Side-chain substitutions in a minibinder against an Oceanobacillus DUF2624 protein

The target is a DUF2624 family protein from Oceanobacillus, or possibly one domain of it.

Target sequence: MSVILKEIIKNKMKQLRKEELLYYSNQYGITLTETEAKHILKYIHENDFDIFSLQEIDKLHKKIAEITNHATANKAKNLFLQIITAYGLENYFQ

Starting binder sequence: SDEIERELEELIDVLEPVRGDVIARIRAFLAELDDDDDDDDDDDDDDDDGNRAARIFAILIAVLYMKLIDILKELLREVRRLNNQ

The predicted pose of the binder on its target:
């Protein structure tokens, strides 16, 4: 994927609004509290999250482990890795 | 610009068909977190919701995945408009 396209996507991800977050979660039956929504948006806005970067996922894993513990953080990371592997998406992630 | 259009089309073709399955896996993960906690008295009752942090992470992944697909579709629509001018 081109560097220019990657940068455009990252900038648009940073513009995720609270209303969009609640809309997406609600459409798929995932209930968010206002506090959860606020934390998610703060992380996205502060970190220039690159959805295609395994390094960013590793940073998120470490953040969760600091707040909680390694076992919980590993469960969450394994969910992400299972999704990538199950659907053959490894080529899009670095 | 034609290269970008093709790249966007390929990404959408890969990501969109699996969108429902990605969300279903995340919902199953969230349901397992709830089931494990029903009778499991985690004594971390203050700020330790490891399951809450894992829940936030899973929801973040789901939402970013959905937003990504919508972004790609928006960009493809825009690139096609520019290529037709």
């Amino acid at each position: 994927m081109s560097v220019i396209l990657k940068e455009i996507i990252k900038n648009k991800m940073k513009q995720l609004r609270k209303e969009e977050l609640l809309y997406y979660s609600n459409q798929y039956g995932i209930t968010l509290t206002e506090t959860e929504a606020k934390h998610i948006l703060k992380y996205i806005h502060e970190n220039d999250f690159d959805i295609f970067s395994l390094q960013e996922i590793d940073k998120l894993h470490k953040k969760i482990a600091e707040i909680t513990n390694h076992a919980t953080a590993n469960k969450a990371k394994n969910l992400f890795l299972q999704i990538i592997t199950a659907y053959g998406l490894e080529n899009y992630f670095q | 610009s034609d290269e970008i259009e093709r790249e966007l089309e390929e990404l959408i073709d890969v990501l969109e068909p699996v969108r429902g399955d990605v969300i279903a896996r995340i919902r199953a993960f969230l349901a397992e977190l709830d089931d494990d906690d029903d009778d499991d008295d985690d004594d971390d009752d203050d700020d330790d919701d490891g399951n809450r942090a894992a829940r936030i992470f899973a929801i973040l992944i789901a939402v970013l995945y959905m937003k990504l697909i919508d972004i790609l579709k928006e960009l493809l629509r825009e690139v096609r408009r520019l290529n037709n001018q």

All structures and outcomes here come from computational prediction, and none has been measured in an assay.

The first mutant pairs Arg25Gln in the binder's first helix with Arg55Lys in its second, and predicted binding is essentially unchanged. Gln25 preserves the hydrogen bond to target Tyr87. Lys55 rests against target Ile30, giving up a salt bridge to target Glu36 and a hydrogen bond to the backbone of target Thr31. Binder Arg52 takes over that backbone bond, which may soften the loss. The starting design stays in place.

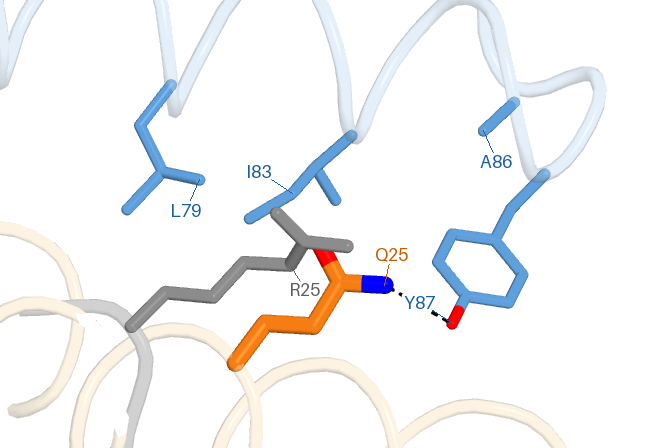
Arg25Gln beside target Ile83 and Tyr87, with the old side chain in gray, the new one in orange and target residues in blue. Only one of the repeated predictions is pictured each time, with dashes for its possible hydrogen bonds; the text follows the consensus of the predictions, so the two can differ.

Ile59Leu, in the second helix, brings a large predicted gain. Isoleucine contacts target Ile30, Leu32 and Ile40, whereas leucine keeps Ile30 and turns toward Tyr24, Ser25 and Tyr28 on a target helix. The two side chains are equal in size, but leucine branches one carbon farther from the backbone, which probably fits it better to this aromatic patch. This mutant becomes the best design so far.

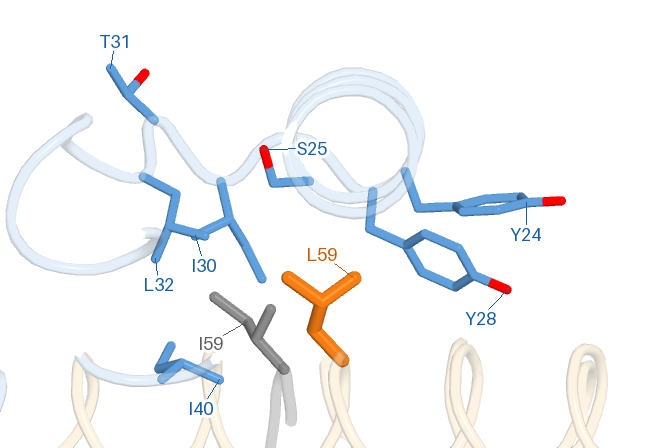
Ile59Leu among target Tyr24, Ser25, Tyr28, Ile30, Leu32 and Ile40.

With Leu64Phe added to the second helix, predicted affinity falls sharply. Leucine touches target Phe49, while phenylalanine also reaches target Met13, Ile44 and Ile51, and the binder shifts on the target. The ring may be too bulky to fit without displacing its surroundings, so extra contacts need not mean a better interface. Leu64 stays.

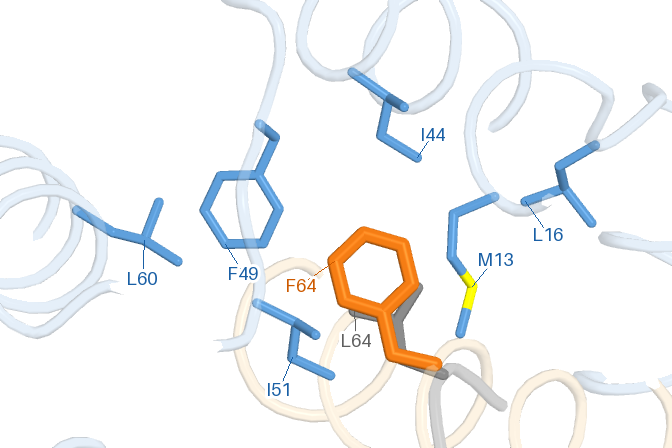
Leu64Phe with target Met13, Ile44, Phe49 and Ile51.

The Phe29Trp mutant, altered in the first helix, is predicted to bind much worse. Phenylalanine lies across Lys75, Ala76 and Leu79 of a target helix, and tryptophan loses the contact with Ala76. A small alanine leaves a hollow between larger neighbours, and the broader ring may be unable to settle into it. The substitution is dropped.

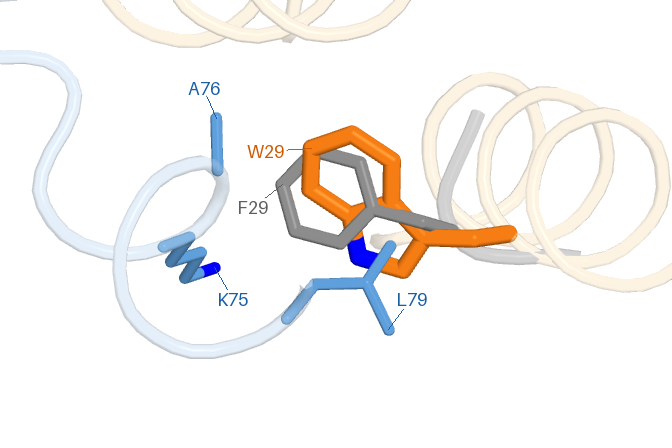
Phe29Trp against target Lys75, Ala76 and Leu79.

Asp49Asn and Lys67Arg, both in the second helix, together give a large predicted loss. Asn49 still hydrogen-bonds to target His70. Arg67 retains lysine's salt bridge to target Glu20 and contact with Met13, adding target Leu16 and a hydrogen bond to the backbone of target Lys12. These local contacts do not explain the result, although hydrogen bonds to target Tyr87 and Tyr92 disappear elsewhere. Neither substitution is kept.

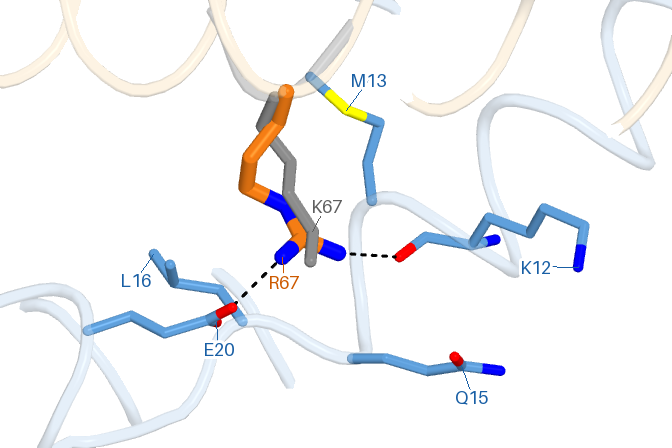
Lys67Arg near target Lys12, Met13, Leu16 and Glu20.

A mutant carrying Val18Asn and Leu30Ile in the first helix comes out far behind in the prediction. Asn18 remains against target Tyr87, but puts a polar amide where valine offered a nonpolar surface. Binder residue 30 moves from target Tyr28 to target Ile30, and binder Glu7 loses its hydrogen bonds to target Ser2. Shielding an amide from water without a bonding partner could be costly, but either substitution may be responsible, and both are discarded.

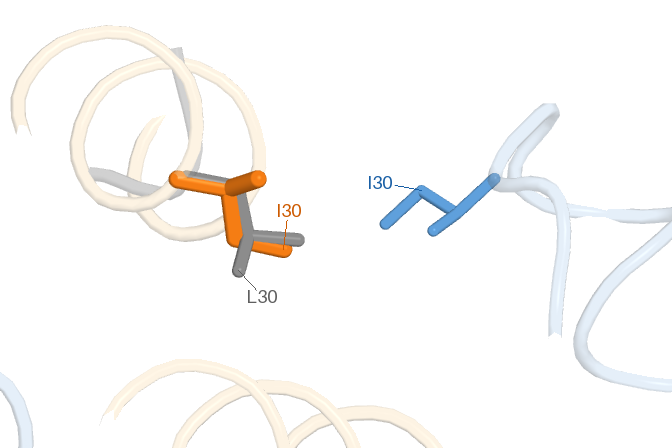
Leu30Ile beside target Ile30, with the old binder superimposed on the new pose.

Phe29Leu reduces predicted binding. Leucine reaches the same target residues as phenylalanine, Lys75, Ala76 and Leu79, but presumably covers them less fully than a flat ring does. Since both a larger and a smaller side chain fall behind, this site appears to select for shape as well as hydrophobicity. Phe29 is retained.

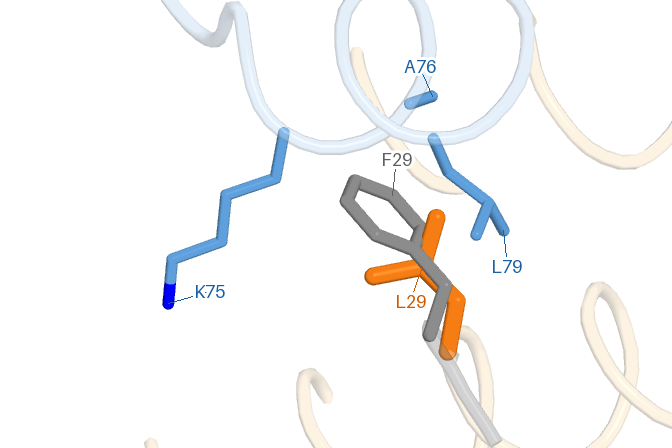
Phe29Leu against target Lys75, Ala76 and Leu79.

When Val14Ile in the first helix is combined with Val63Ile in the second, predicted affinity falls. Ile14 still touches target Tyr92, while Ile63 keeps target Tyr24 and exchanges target Leu16 for Leu21. Each substitution adds just one carbon, so at least one site may have little room to spare. Both valines remain.

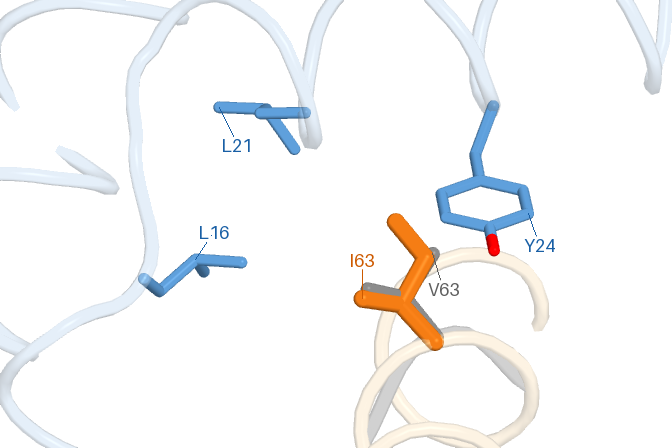
Val63Ile with target Leu16, Leu21 and Tyr24.

Asp21Pro in the first helix and Leu82Ala in the second together improve predicted binding. Like the aspartate, Pro21 lies against target Tyr87 and hydrogen-bonds to it through the binder's backbone. Binder residue 82 has no consistent target contact in either form. Proline restricts the backbone and offers the tyrosine a nonpolar ring in place of a charge, which may help, though its effect cannot be separated from that of Ala82. Both join Leu59 in the best design so far.

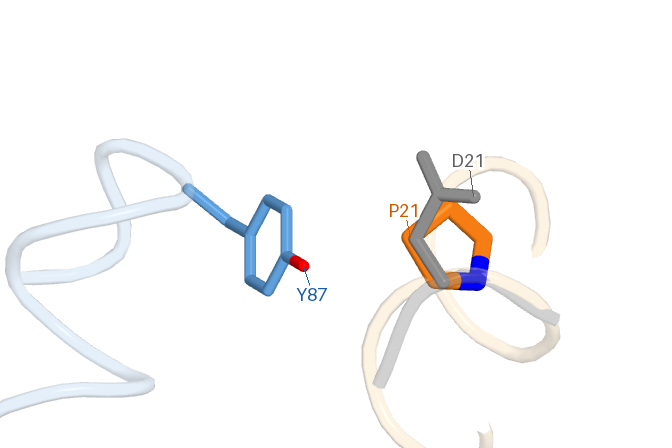
Asp21Pro beside target Tyr87.

Asp36Glu, in the first helix, leaves predicted affinity about level. Both side chains form a salt bridge with target Lys75, and the flexible lysine can probably accommodate either length of acid. With no clear advantage for glutamate, the design keeps Asp36.

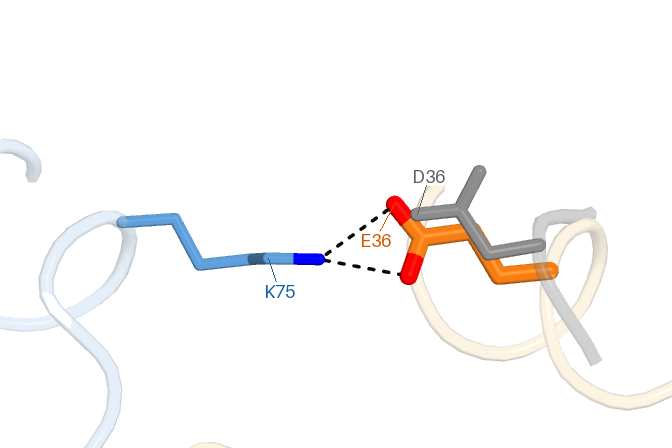
Asp36Glu beside target Lys75.

The second-helix pair Arg55Ala and Ile71Leu greatly reduces predicted binding. Ala55 still touches target Ile30, while Leu71 keeps target Lys12 but loses target Met13. Farther away, the backbone hydrogen bond from binder Pro21 to target Tyr87 disappears. Poorer packing against the methionine is one possible cause, and removing most of the arginine side chain is another. The pair is set aside.

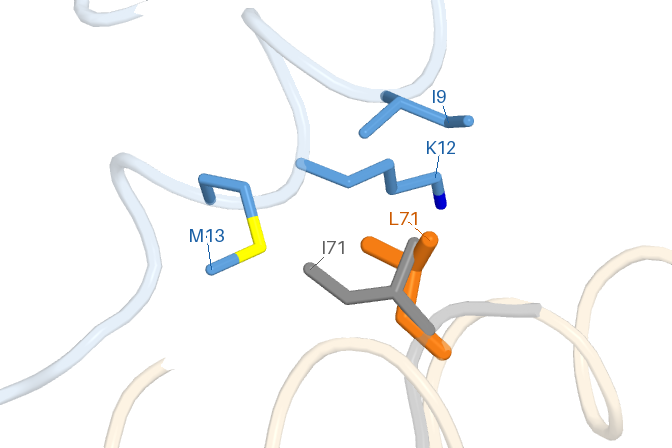
Ile71Leu near target Ile9, Lys12 and Met13.

Combining Asp36Pro in the first helix with Arg52Lys in the second produces a large predicted loss. Proline gives up the salt bridge to target Lys75 and may also distort the helix. Lys52 preserves the salt bridge to target Glu36 and the contact with target His70, but lacks arginine's hydrogen bond to the backbone of target Thr31. Arginine's broad tip can serve several partners at once, a role lysine may fill less well. Either change could matter, and neither is carried forward.

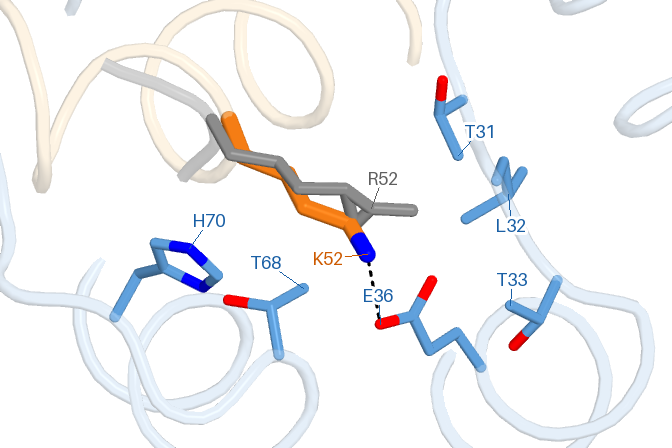
Arg52Lys among target Thr31, Glu36, Thr68 and His70.

Predicted affinity drops steeply with Ala62Thr in the second helix. Alanine only grazes target Tyr28, whereas threonine makes fuller contact, and distant contacts with target Leu5, Leu89 and Tyr92 are lost. The larger, branched side chain may act as a wedge, and it is also less suited to a helix. Ala62 stays.

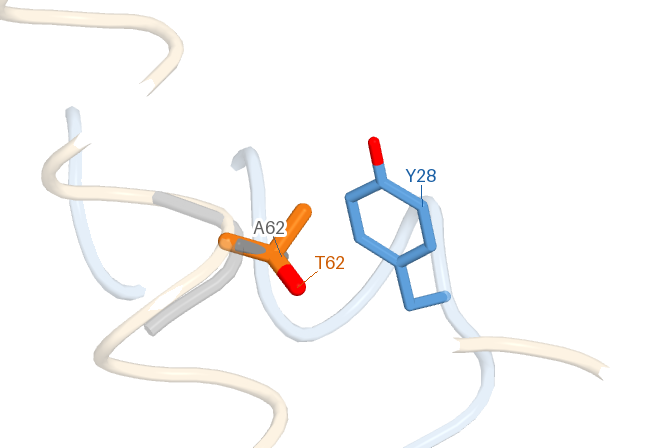
Ala62Thr beside target Tyr28.

Leu59Ile, which restores the starting residue, is predicted to bind far worse than the best design so far. Isoleucine contacts Ile30 and Leu32 in a target loop and no longer reaches target Tyr24, Ser25 or Tyr28. Seeing the same preference in both directions, each time from a single substitution, supports the idea that leucine's shape suits this patch. Leu59 is retained.

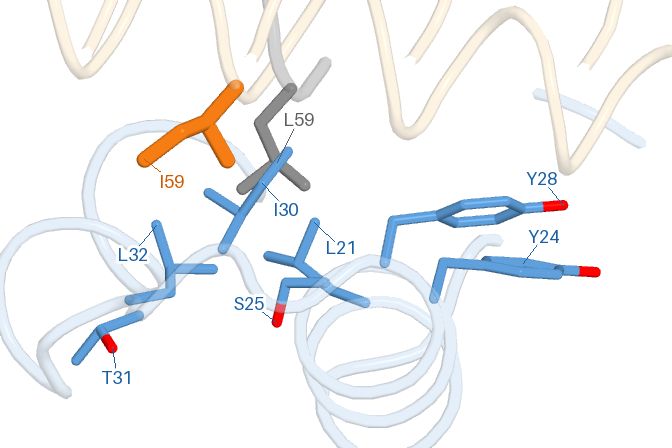
Leu59Ile among target Tyr24, Ser25, Tyr28, Ile30 and Leu32.

The mutant with Asp36Asn and Val63Glu falls far behind in the prediction. Neutral Asn36 loses the salt bridge to target Lys75. Glu63 touches only target Tyr24, where valine also met target Leu16 and Leu21. Removing a paired charge and placing a new charge in a nonpolar pocket are both plausible costs, and this mutant cannot tell them apart. It is not kept.

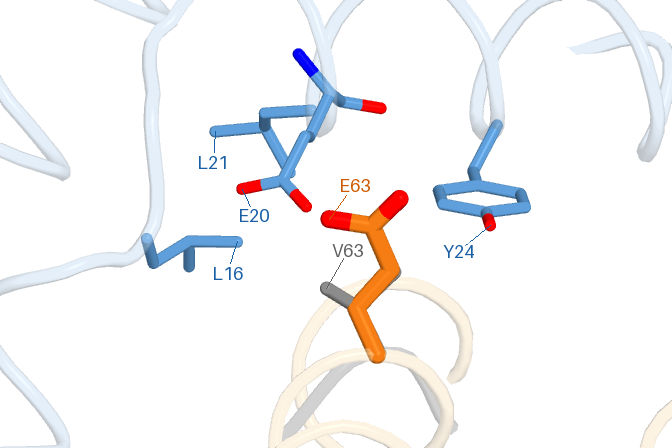
Val63Glu with target Leu16, Glu20, Leu21 and Tyr24.

After Phe57Trp in the second helix, predicted binding is about the same. Tryptophan keeps the contacts with target Ile57 and His61, adds target Leu60 and Ala76, and hydrogen-bonds to the backbone of that alanine. Losses nearby, including the contact between binder Leu59 and target Ile30, may offset these additions. The site seems to have room for a larger ring, but the design continues with Phe57.

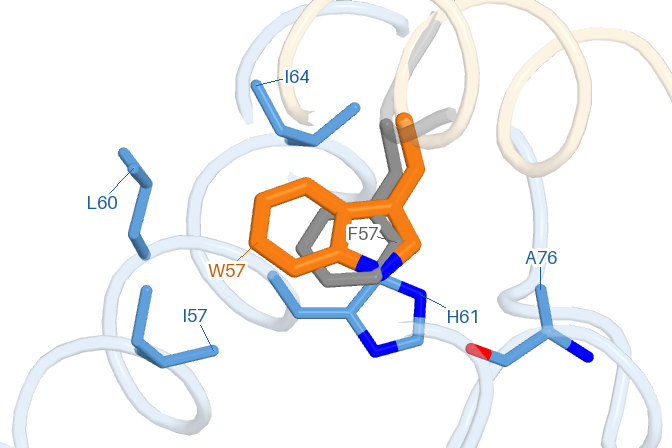
Phe57Trp among target Ile57, Leu60, His61 and Ala76.

Val14Ala in the first helix and Leu60Ala in the second together lower predicted affinity greatly. Ala14 still meets target Tyr92. Binder Leu60 sits among target Ile40, Leu60 and Ile64, but alanine loses the first and scarcely reaches the other two. An unfilled hydrophobic pocket is a likely cost, though Val14Ala may contribute as well. Both substitutions are dropped.

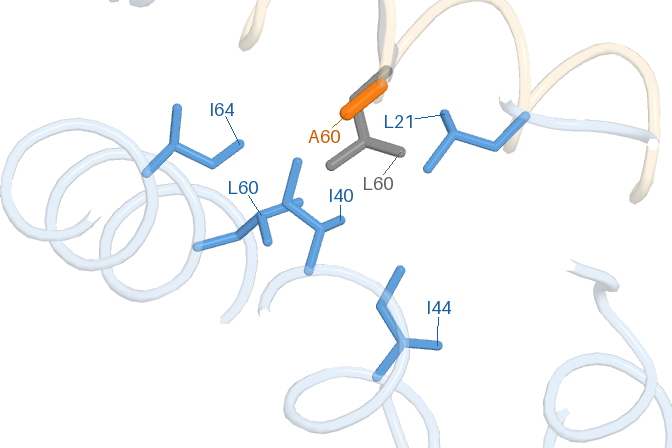
Leu60Ala facing target Ile40, Leu60 and Ile64.

Glu7Asp with Val22Ile, both in the first helix, gives a predicted loss. Glutamate hydrogen-bonds to the backbone and side chain of target Ser2 and lies against target Leu5, while the shorter aspartate keeps only the backbone bond. Ile22 contacts target Ile83 and Tyr87 just as valine does. Lost reach at binder position 7 is the more visible explanation, but crowding at position 22 cannot be excluded. Neither change is adopted.

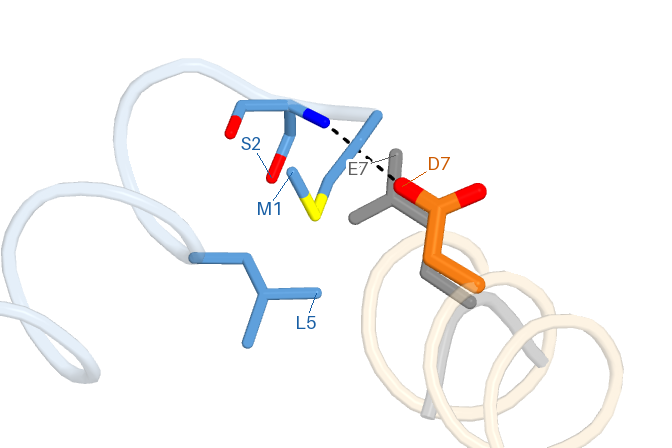
Glu7Asp near target Met1, Ser2 and Leu5.

Met66Leu, in the second helix, makes no appreciable difference to predicted binding. Either side chain rests on target Tyr24, suggesting that both supply enough nonpolar surface for the ring. The design keeps Met66.

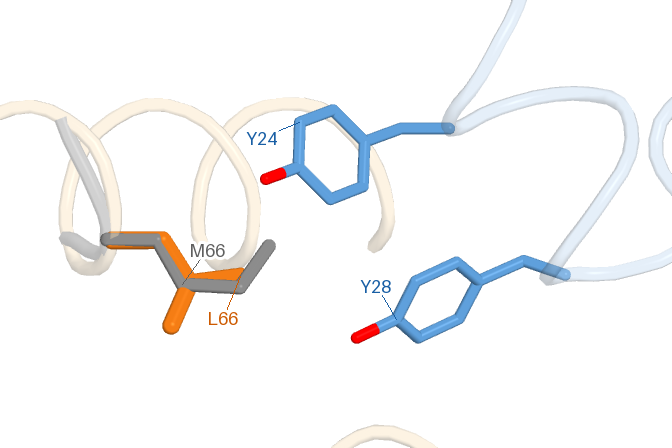
Met66Leu beside target Tyr24 and Tyr28.

The best design overall carries Asp21Pro, Ile59Leu and Leu82Ala. Its interface is modelled with confidence, and it is predicted to bind far better than the starting design.

Final binder sequence: SDEIERELEELIDVLEPVRGPVIARIRAFLAELDDDDDDDDDDDDDDDDGNRAARIFALLIAVLYMKLIDILKELLREVRRANNQ

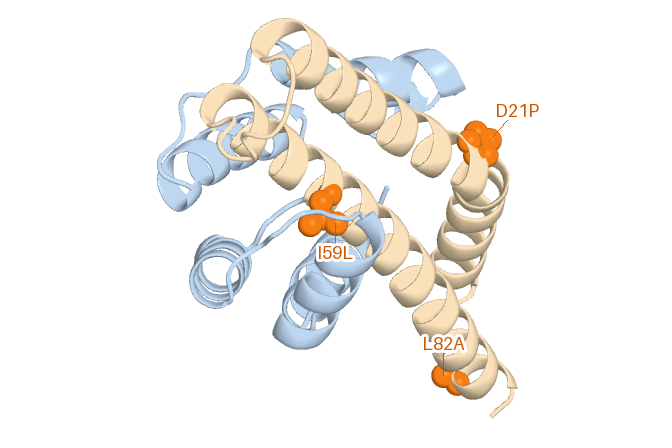
The final complex, with the target in pale blue, the binder in pale orange and the side chains from Asp21Pro, Ile59Leu and Leu82Ala as orange spheres.

Against this target, the predictions favor a closely fitted hydrophobic face on the binder's second helix. The clearest preference is for leucine over isoleucine at position 59, against target Tyr24, Ser25, Tyr28 and Ile30. Single substitutions also favor a small alanine at 62 and leucine over phenylalanine at 64. Paired substitutions suggest, less firmly, keeping leucine at 60, valine at 63 and isoleucine at 71. Position 57 accepts phenylalanine or tryptophan, and position 66 accepts methionine or leucine.

On the binder's first helix, the predictions favor phenylalanine at 29, lying across target Lys75, Ala76 and Leu79. Binder Val18, Pro21 and Val22 give target Tyr87 nonpolar neighbours, with the proline supported only in combination with Ala82. The favored design also keeps polar links from binder Glu7 to target Ser2, an acid at 36 to target Lys75, Arg52 to target Thr31 and Glu36, and Lys67 to target Glu20, although the evidence for their importance comes from paired substitutions. The changes to avoid appear to be adding bulk at snug sites, emptying or charging hydrophobic pockets, and shortening or neutralizing side chains that have polar partners. Neither chemical similarity nor added contacts is enough to promise a predicted gain.